# Notebook: a minibinder against ADP-ribose pyrophosphatase YjhB

The target is ADP-ribose pyrophosphatase YjhB, a NUDIX-family protein from Actinomycetes; the chain used may be one domain of it.

Target sequence: MSFVLVPASYVYLLREGADGTEVLLQLRQGTPYMDGHWAAAAAGHVERGETAYDAARREAAEELGVTDVGLEFAFTMQRTQHAEAIDERVDWFFTARTWAGEPRVVEPEKCAEIRWCPLDRLPEPMVPHEAYALAHLFSDTAYLTFGWQA

Starting binder sequence: GKKFKSFEEALESAKEFVKEFKEKIKKLEKEKGKKIEYRMEINVLKKGKKAYVNVFLYNPEKNSAGFFRQEFKSEEEAEKFKEELIKELLN

Backbone model:
């Protein structure tokens, strides 16, 4: 029996504001996972038959209504919570500075708002592993771990 | 904004970031009547010839996290900053 990881893709849309780089975040609502927490404006599981890039593009369209997203790969993160199989994760993180359309809340029952936030002044509370990922953007880092208390 | 700061200004900013977080932790510990084990990581991250110092803080009781980041022109300067910050936080 082989150990398996549940894959997911995360898209951080970026823009340059007057006081530095801003990231588009969403306020989660109406879900059992991290309800009321700020997270990537688009993210979700990688499904059978698609790459992590494909999933990132699909999620951006489904959650924000944007297409032609100019993805740049940032890094992977391997996560655990030392509990259920679904909690063993590999996350693919992407940034994008170009896209077609205007980001909007497509699923208001699951997303209370989207907001452009200064990267160095994130709203609270943040989904913790995503705050960790954001803290590593624009570095040479290729691989992160989260939840592996040794 | 987050323009390049002097070493001393960046150091004071990082210390204030940590101090404010620790004050929130102490207040929450008093309210809940228990010790909260928070996570702090101070890392030097390379980007070509430049480097960053990151201070990552995570409060599991509230599922909240944030970070402070400062850019330096070299890894050497970033490592020096990290060493000085750790020293000052231990006081």
């Amino acid at each position: 029996m082989s150990f398996v990881l549940v894959p997911a893709s995360y898209v951080y849309l970026l823009r340059e504001g007057a006081d530095g780089t801003e990231v588009l975040l969403q306020l989660r609502q109406g879900t059992p996972y991290m309800d009321g927490h700020w997270a990537a404006a688009a993210a979700g599981h990688v499904e059978r038959g698609e790459t992590a890039y494909d999933a990132a593009r699909r999620e951006a369209a489904e959650e924000l209504g944007v297409t032609d997203v100019g993805l740049e790969f940032a890094f992977t993160m391997q996560r655990t919570q030392h509990a259920e199989a679904i909690d063993e994760r590999v996350d693919w993180f992407f940034t994008a500075r170009t896209w077609a359309g205007e980001p909007r809340v497509v699923e208001p029952e699951k997303c209370a708002e989207i907001r452009w936030c200064p990267l160095d002044r994130l709203p609270e509370p943040m989904v913790p592993h995503e705050a960790y990922a954001l803290a590593h953007l624009f570095s040479d880092t290729a691989y992160l771990t989260f939840g592996w208390q040794a | 904004g987050k323009k390049f700061k002097s070493f001393e200004e960046a150091l004071e900013s990082a210390k204030e970031f940590v101090k404010e977080f620790k004050e929130k932790i102490k207040k929450l510990e008093k309210e809940k009547g228990k010790k909260i084990e928070y996570r702090m990581e101070i890392n030097v991250l390379k980007k070509g010839k430049k480097a960053y110092v990151n201070v990552f803080l995570y409060n599991p009781e509230k599922n909240s996290a944030g970070f402070f980041r400062q850019e330096f022109k070299s890894e050497e300067e970033a490592e020096k900053f990290k060493e000085e910050l750790i020293k000052e936080l231990l006081n």

Every structure here is computed, and so is every outcome: a change in binding means a change in how favorably a structure-predicting model rates the interface, not a measurement.

## Strands 1 and 3, facing the target's helices

The first candidate carries two substitutions, L45I and F67M. In the starting binder, L45 on strand 1 rests against target H136 and S139, while F67 on strand 3 lies against target L122, L134 and A135. The candidate outperforms the starting design in silico and becomes the incumbent. I45 keeps the same neighbors. M67 keeps its own and adds a backbone-to-backbone hydrogen bond with target L122. Binder F17 and E20 also engage target R121, though strand 1 and Y52 give up some contacts. Flexible methionine may settle among these nonpolar side chains more easily than rigid phenylalanine, but the two changes are not separated.

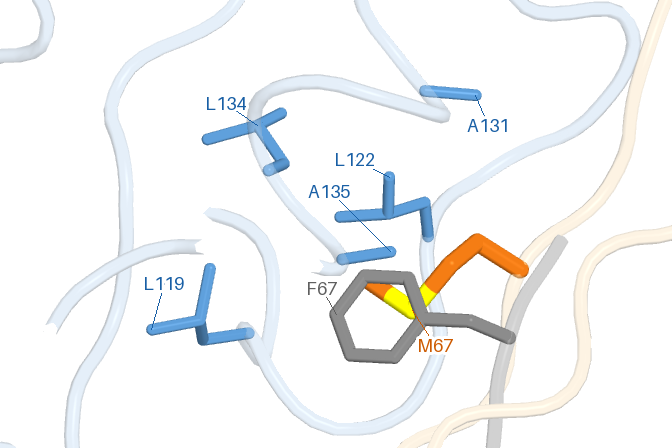
Close-up of F67M, with the old side chain gray, the new one orange and target residues L119, L122, A131, L134 and A135 blue. Throughout, dashed lines are the polar contacts of just the one model drawn; only those that persist from model to model count as bonds in the text.

## The edge near D19, D120 and R121

The next candidate tests K2Y. K2 sits in a loop near the start of the binder and makes only marginal contact with target A18 and D19. With tyrosine there, the candidate underperforms the incumbent in silico, so K2 stays. Y2 hovers near target D19 and D120 without a firm hold on either. Lysine's positive charge probably suits this acidic corner better than a neutral ring.

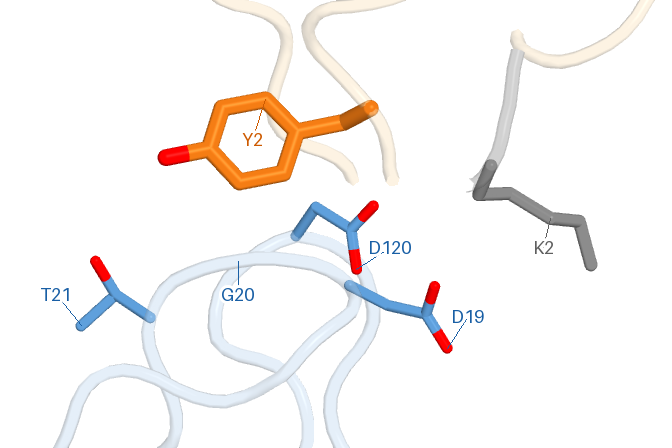
Close-up of K2Y, with the old binder laid onto the new pose, near target D19, G20, T21 and D120.

F68E changes a strand 3 residue at the same edge. The phenylalanine has little to hold, just a glancing contact with target D120. This candidate outperforms the incumbent in silico and replaces it. E68 now lies against target R121 and forms a salt bridge with it; R69 loses its contact with target L119. Opposite charges are the likely reason: an acid has a partner in R121 that the phenylalanine was not using.

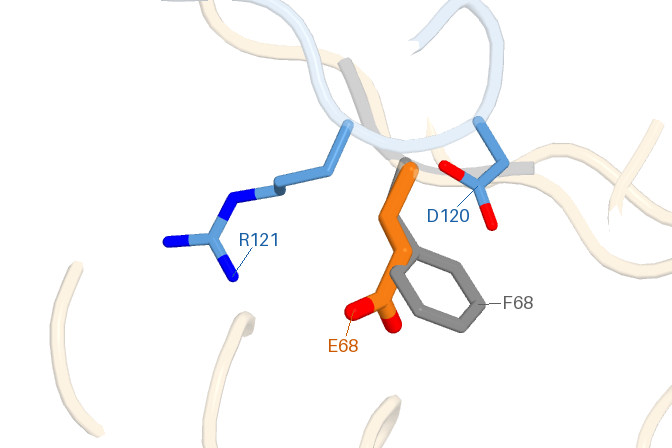
Close-up of F68E beside target D120 and R121.

E20K reverses a charge on helix 1, where E20 now has only slight contact with target R121. In silico the candidate performs level with the incumbent, which is kept. K20 makes no lasting contact with the target. Losing so slight a contact probably costs little, even though lysine and R121 carry the same charge.

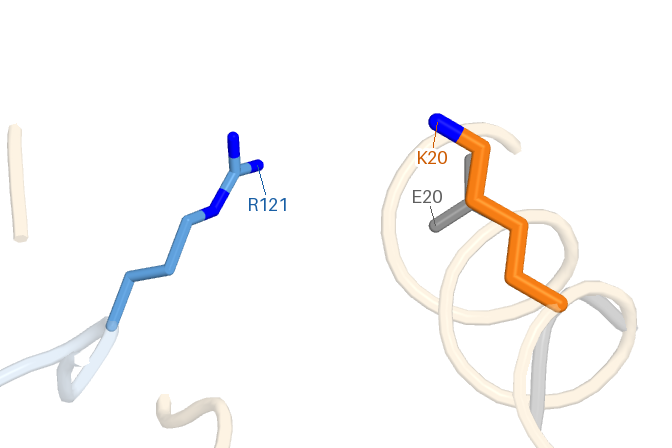
Close-up of E20K beside target R121.

## Strands 1 and 2, from Y132 to D140

Two strand 1 substitutions come together: N43W and I45V. N43 only grazes target H136, and I45 rests against target H136 and S139. The pair underperforms the incumbent in silico and is dropped. W43 does gain broad contact with target Y132, A135 and H136, but V45 keeps only S139. Elsewhere, the R69 side chain loses its hydrogen bond to the backbone of target A135, and M67 loses L134. Valine's smaller size may leave position 45 underfilled, yet the pair cannot say which change matters more.

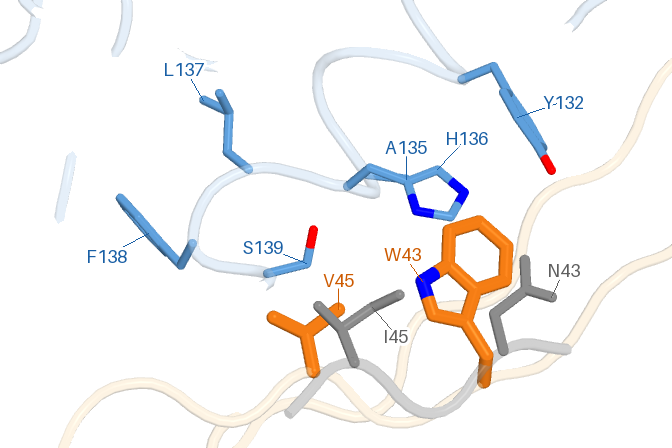
Close-up of I45V and N43W near target Y132, A135, H136, L137, F138 and S139.

K46Q is paired with Y58W on strand 2. The K46 side chain has marginal contact with target F138, S139 and D140; Y58 lies against target P128. Together they underperform the incumbent in silico, and both original residues stay. W58 keeps P128 and reaches target F146 as well, while Q46 is left with a slight touch on F138. One possible cost is the loss of lysine's positive charge near D140, but the contacts do not settle the matter.

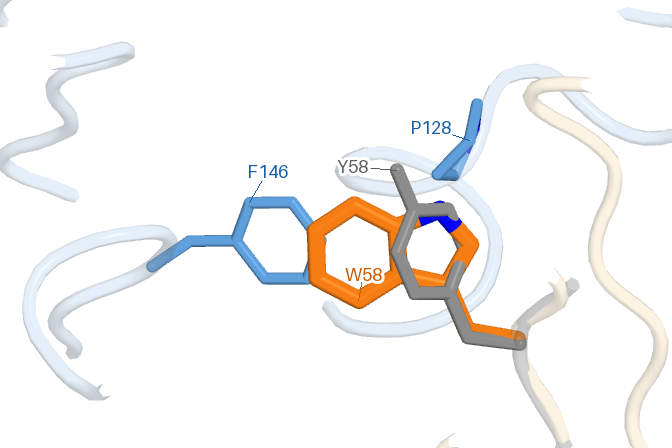
Close-up of Y58W near target P128 and F146.

## Strand 3, from H37 to L137

A65N stands alone. A65 lies against target P128, and its backbone hydrogen-bonds with that of target M126. The candidate falls far short of the incumbent in silico. The N65 side chain now bonds to the M126 backbone, but position 65 no longer rests on P128. Nearby, M67 loses both its backbone bond with target L122 and its contact with L134. A larger, polar side chain probably fits poorly where a small nonpolar one sat against proline.

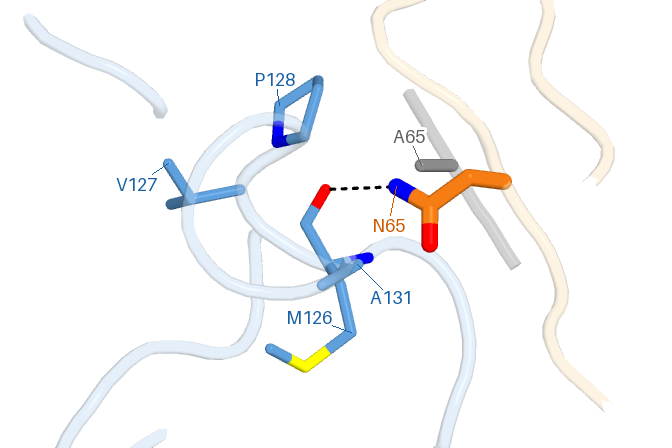
Close-up of A65N near target M126, V127, P128 and A131.

I45L and R69N arrive together. I45 rests against target H136 and S139. R69 shares a backbone-to-backbone hydrogen bond with target D120, lies against that residue, and uses its side chain to bond to the backbones of target A135 and L137. The pair underperforms the incumbent in silico. L45 shifts to target F138. N69 keeps the D120 backbone bond but loses both side-chain bonds, and N54 lets go of A135. Asparagine is probably too short to replace arginine's reach, though leucine's share remains unknown.

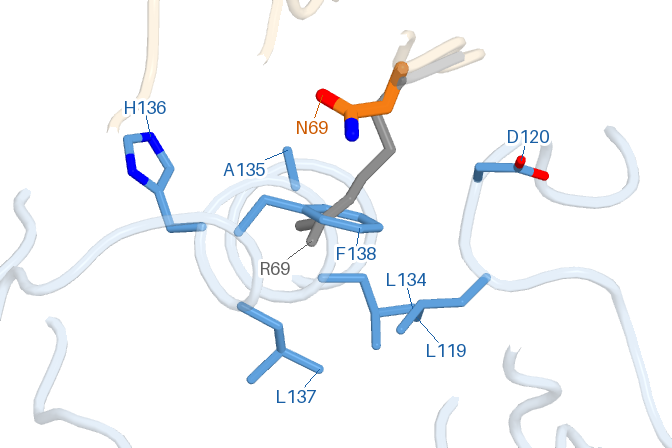
Close-up of R69N near target L119, D120, L134, A135, H136, L137 and F138.

The next candidate joins K2M to E68K. K2 brushes target D19 and D120; E68 lies against target R121 and forms a salt bridge with it. The pair underperforms the incumbent in silico and is set aside. M2 has no stable target contact, and K68 still lies against R121 but without the salt bridge. Placing two positive charges side by side is a plausible penalty, although the loop change may contribute.

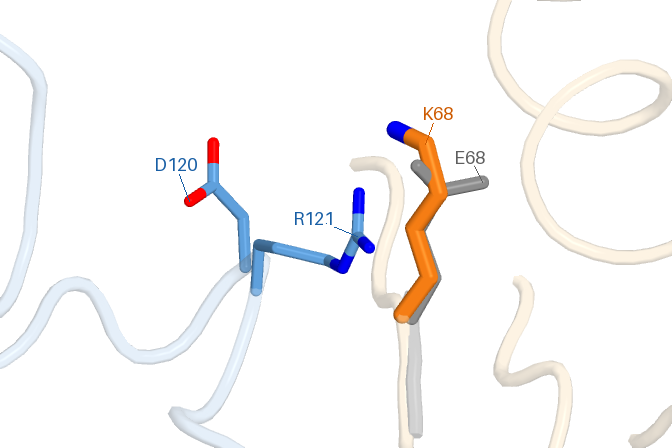
Close-up of E68K beside target D120 and R121.

F17N on helix 1 comes with N63E on strand 3. F17 rests against target R121. N63 lies against target M34, and its backbone hydrogen-bonds to target H37. The candidate underperforms the incumbent by a wide margin in silico. N17 finds no stable contact, and E63 only skims target H37, M126 and P128, with the backbone bond gone. E68 also loses its contact with R121. Glutamate's extra length may disturb the strand at position 63, but the loss of F17 is mixed into the same result.

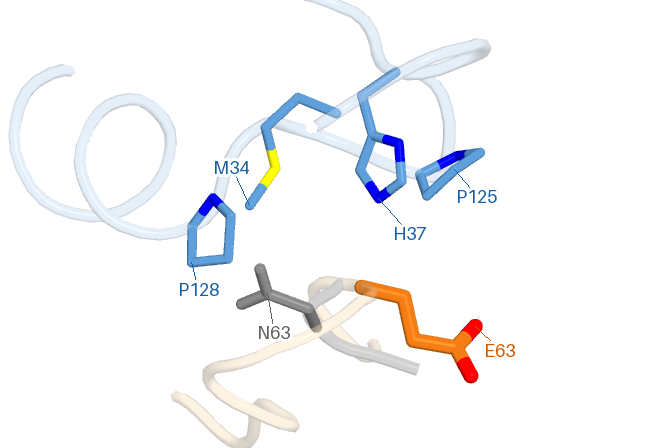
Close-up of N63E near target M34, H37, P125 and P128.

N63Y tests that position alone, starting from the same M34 contact and H37 backbone bond. It, too, is far behind the incumbent in silico. Y63 has only loose contact with target H37, M126 and P128, and the backbone bond is lost. Farther off, E41 drops its hydrogen bond to target Y132. Tyrosine's bulk is the likely problem.

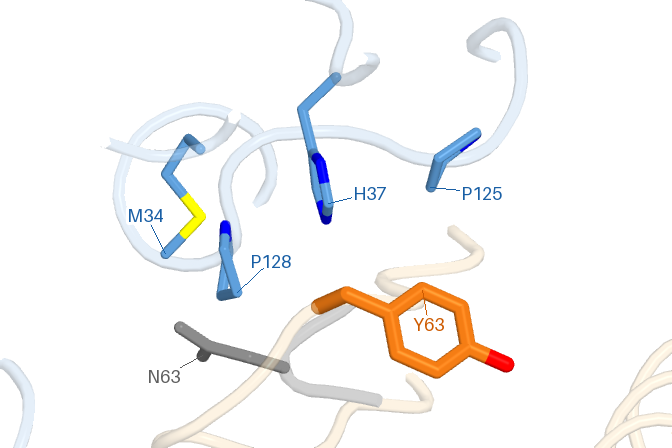
Close-up of N63Y near target M34, H37, P125 and P128.

R69E, also alone, replaces the arginine that bonds through its side chain to the backbones of target A135 and L137 and lies against D120. In silico this candidate does far worse than the incumbent. E69 retains only the backbone-to-backbone bond with D120. The binder's K47 now bonds to the backbones of A135 and L137, which evidently does not make up the deficit. A negative side chain near D120 probably meets repulsion.

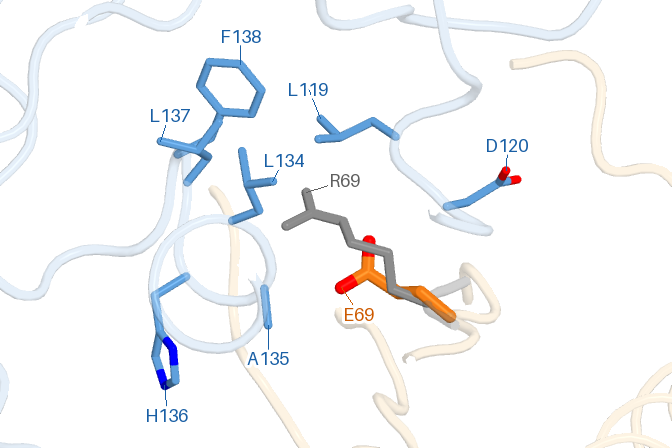
Close-up of R69E near target L119, D120, L134, A135, H136, L137 and F138.

F56R on strand 2 is combined with R69K. F56 rests among target A131, Y132 and F146; R69 has the contacts just described. The pair drops far below the incumbent in silico. The model no longer settles on a reliable placement, so no new contacts can be read for either residue. Putting a charge where an aromatic ring met largely nonpolar neighbors is a likely cause, but the effect of lysine at 69 cannot be separated out.

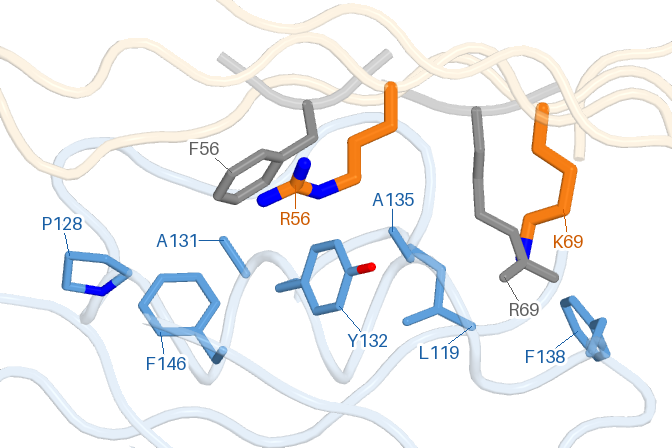
Close-up of R69K and F56R near target L119, P128, A131, Y132, A135, F138 and F146.

## Strands 1 and 2, around Y132 and A135

I45M and K46Y are neighbors on strand 1. I45 rests against target H136 and S139, and the K46 side chain grazes F138, S139 and D140. The candidate underperforms the incumbent in silico. Yet M45 and Y46 keep the same target neighbors as the residues they replace, so the contacts do not explain the decline.

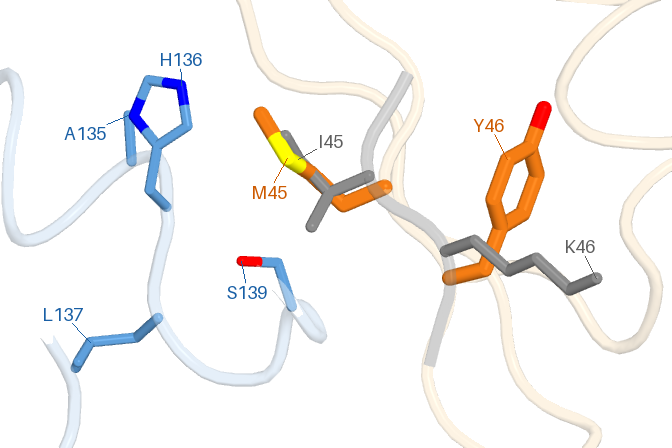
Close-up of I45M and K46Y near target A135, H136, L137 and S139.

N43E on strand 1 is paired with N54S on strand 2. N43 barely reaches target H136, whereas the N54 side chain hydrogen-bonds to the backbone of target A135 and lies against that residue. The pair outperforms the incumbent in silico and takes its place. E43 hydrogen-bonds to target Y132, as E41 ceases to do so. S54 retains only a faint contact with A135. Elsewhere, I45 trades S139 for A135, F56 reaches P128, and the K62 backbone bonds to H37. Glutamate's polar side chain may suit Y132, but contacts are lost as well as gained, and neither substitution can claim the improvement.

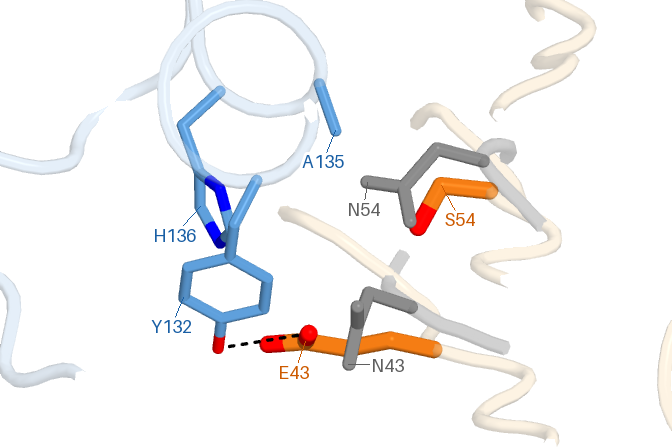
Close-up of N43E and N54S near target Y132, A135 and H136.

## Strand 3, beside L122 and H37

M67T and E68F change adjacent residues. M67 lies against target L122, L134 and A135 and shares a backbone-to-backbone bond with L122; E68 has its salt bridge with R121. The pair falls far below the incumbent in silico. T67 retains only A135, and F68 returns to a slight contact with D120. Threonine is smaller and more polar than methionine, which may leave the nonpolar patch poorly filled, while the lost charge pairing may add to the damage.

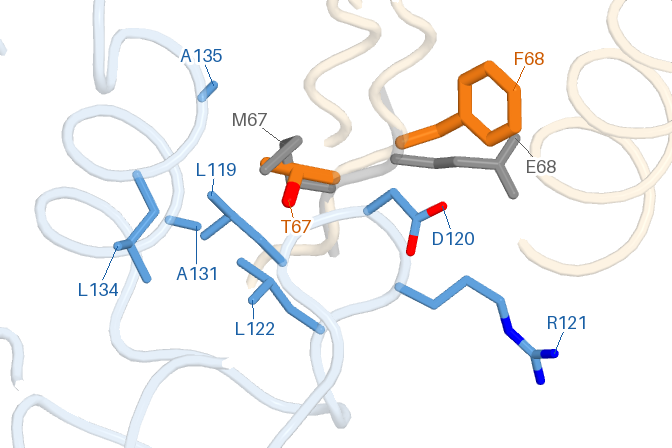
Close-up of M67T and E68F near target L119, D120, R121, L122, A131, L134 and A135.

N63D returns to the position whose backbone bonds to target H37. The candidate matches the incumbent in silico, with no clear gain, and N63 stays. D63 keeps the H37 backbone bond and also lies against target M34. Aspartate is close to asparagine in size, which probably explains why the added charge is tolerated.

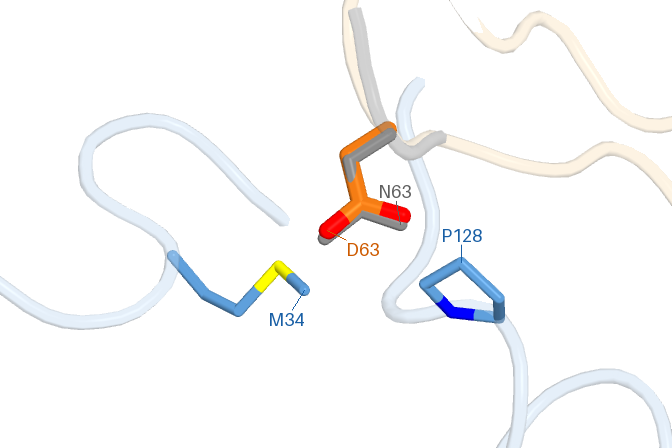
Close-up of N63D near target M34 and P128.

The overall best is therefore the candidate that added N43E and N54S to L45I, F67M and F68E. It far outperforms the starting design in silico.

Final binder sequence: GKKFKSFEEALESAKEFVKEFKEKIKKLEKEKGKKIEYRMEIEVIKKGKKAYVSVFLYNPEKNSAGMERQEFKSEEEAEKFKEELIKELLN

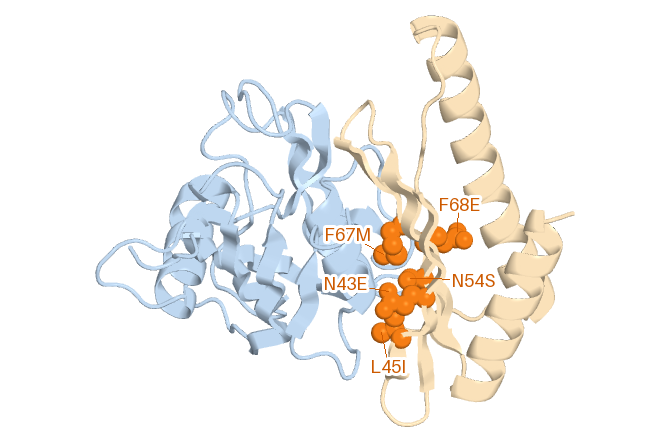
The whole final complex, target pale blue and binder pale orange, with side chains that differ from the start shown as orange spheres.

## What this target wants from a binder

The predictions favor a strand 3 that keeps its backbone bonds along the target while each side chain meets a different need. Position 65 wants something small and nonpolar against P128. Position 69 wants arginine, whose side chain reaches the A135 and L137 backbones; glutamate is strongly disfavored, and asparagine and lysine appear only in losing pairs. Position 68 wants an acid facing R121. Position 63 wants a compact side chain: asparagine and aspartate serve equally, while tyrosine is far worse.

Other lessons are less certain because substitutions came together. Methionine at 67 suits the L122, L134 and A135 patch, and isoleucine at 45 belongs to the best design, with valine, leucine and methionine all in pairs that fell short. An aromatic residue at 56 looks important beside A131, Y132 and F146. Glutamate at 43 is promising near Y132. Lysine is the safer choice at 2 and probably at 46, whereas position 20 tolerates either charge.

Above all, the predictions advise against placing positive charge at 68, negative charge at 69, or bulk at 63. They also warn that added contact is not enough: tryptophan at 43 and at 58 each touched more of the target, in candidates that still lost ground.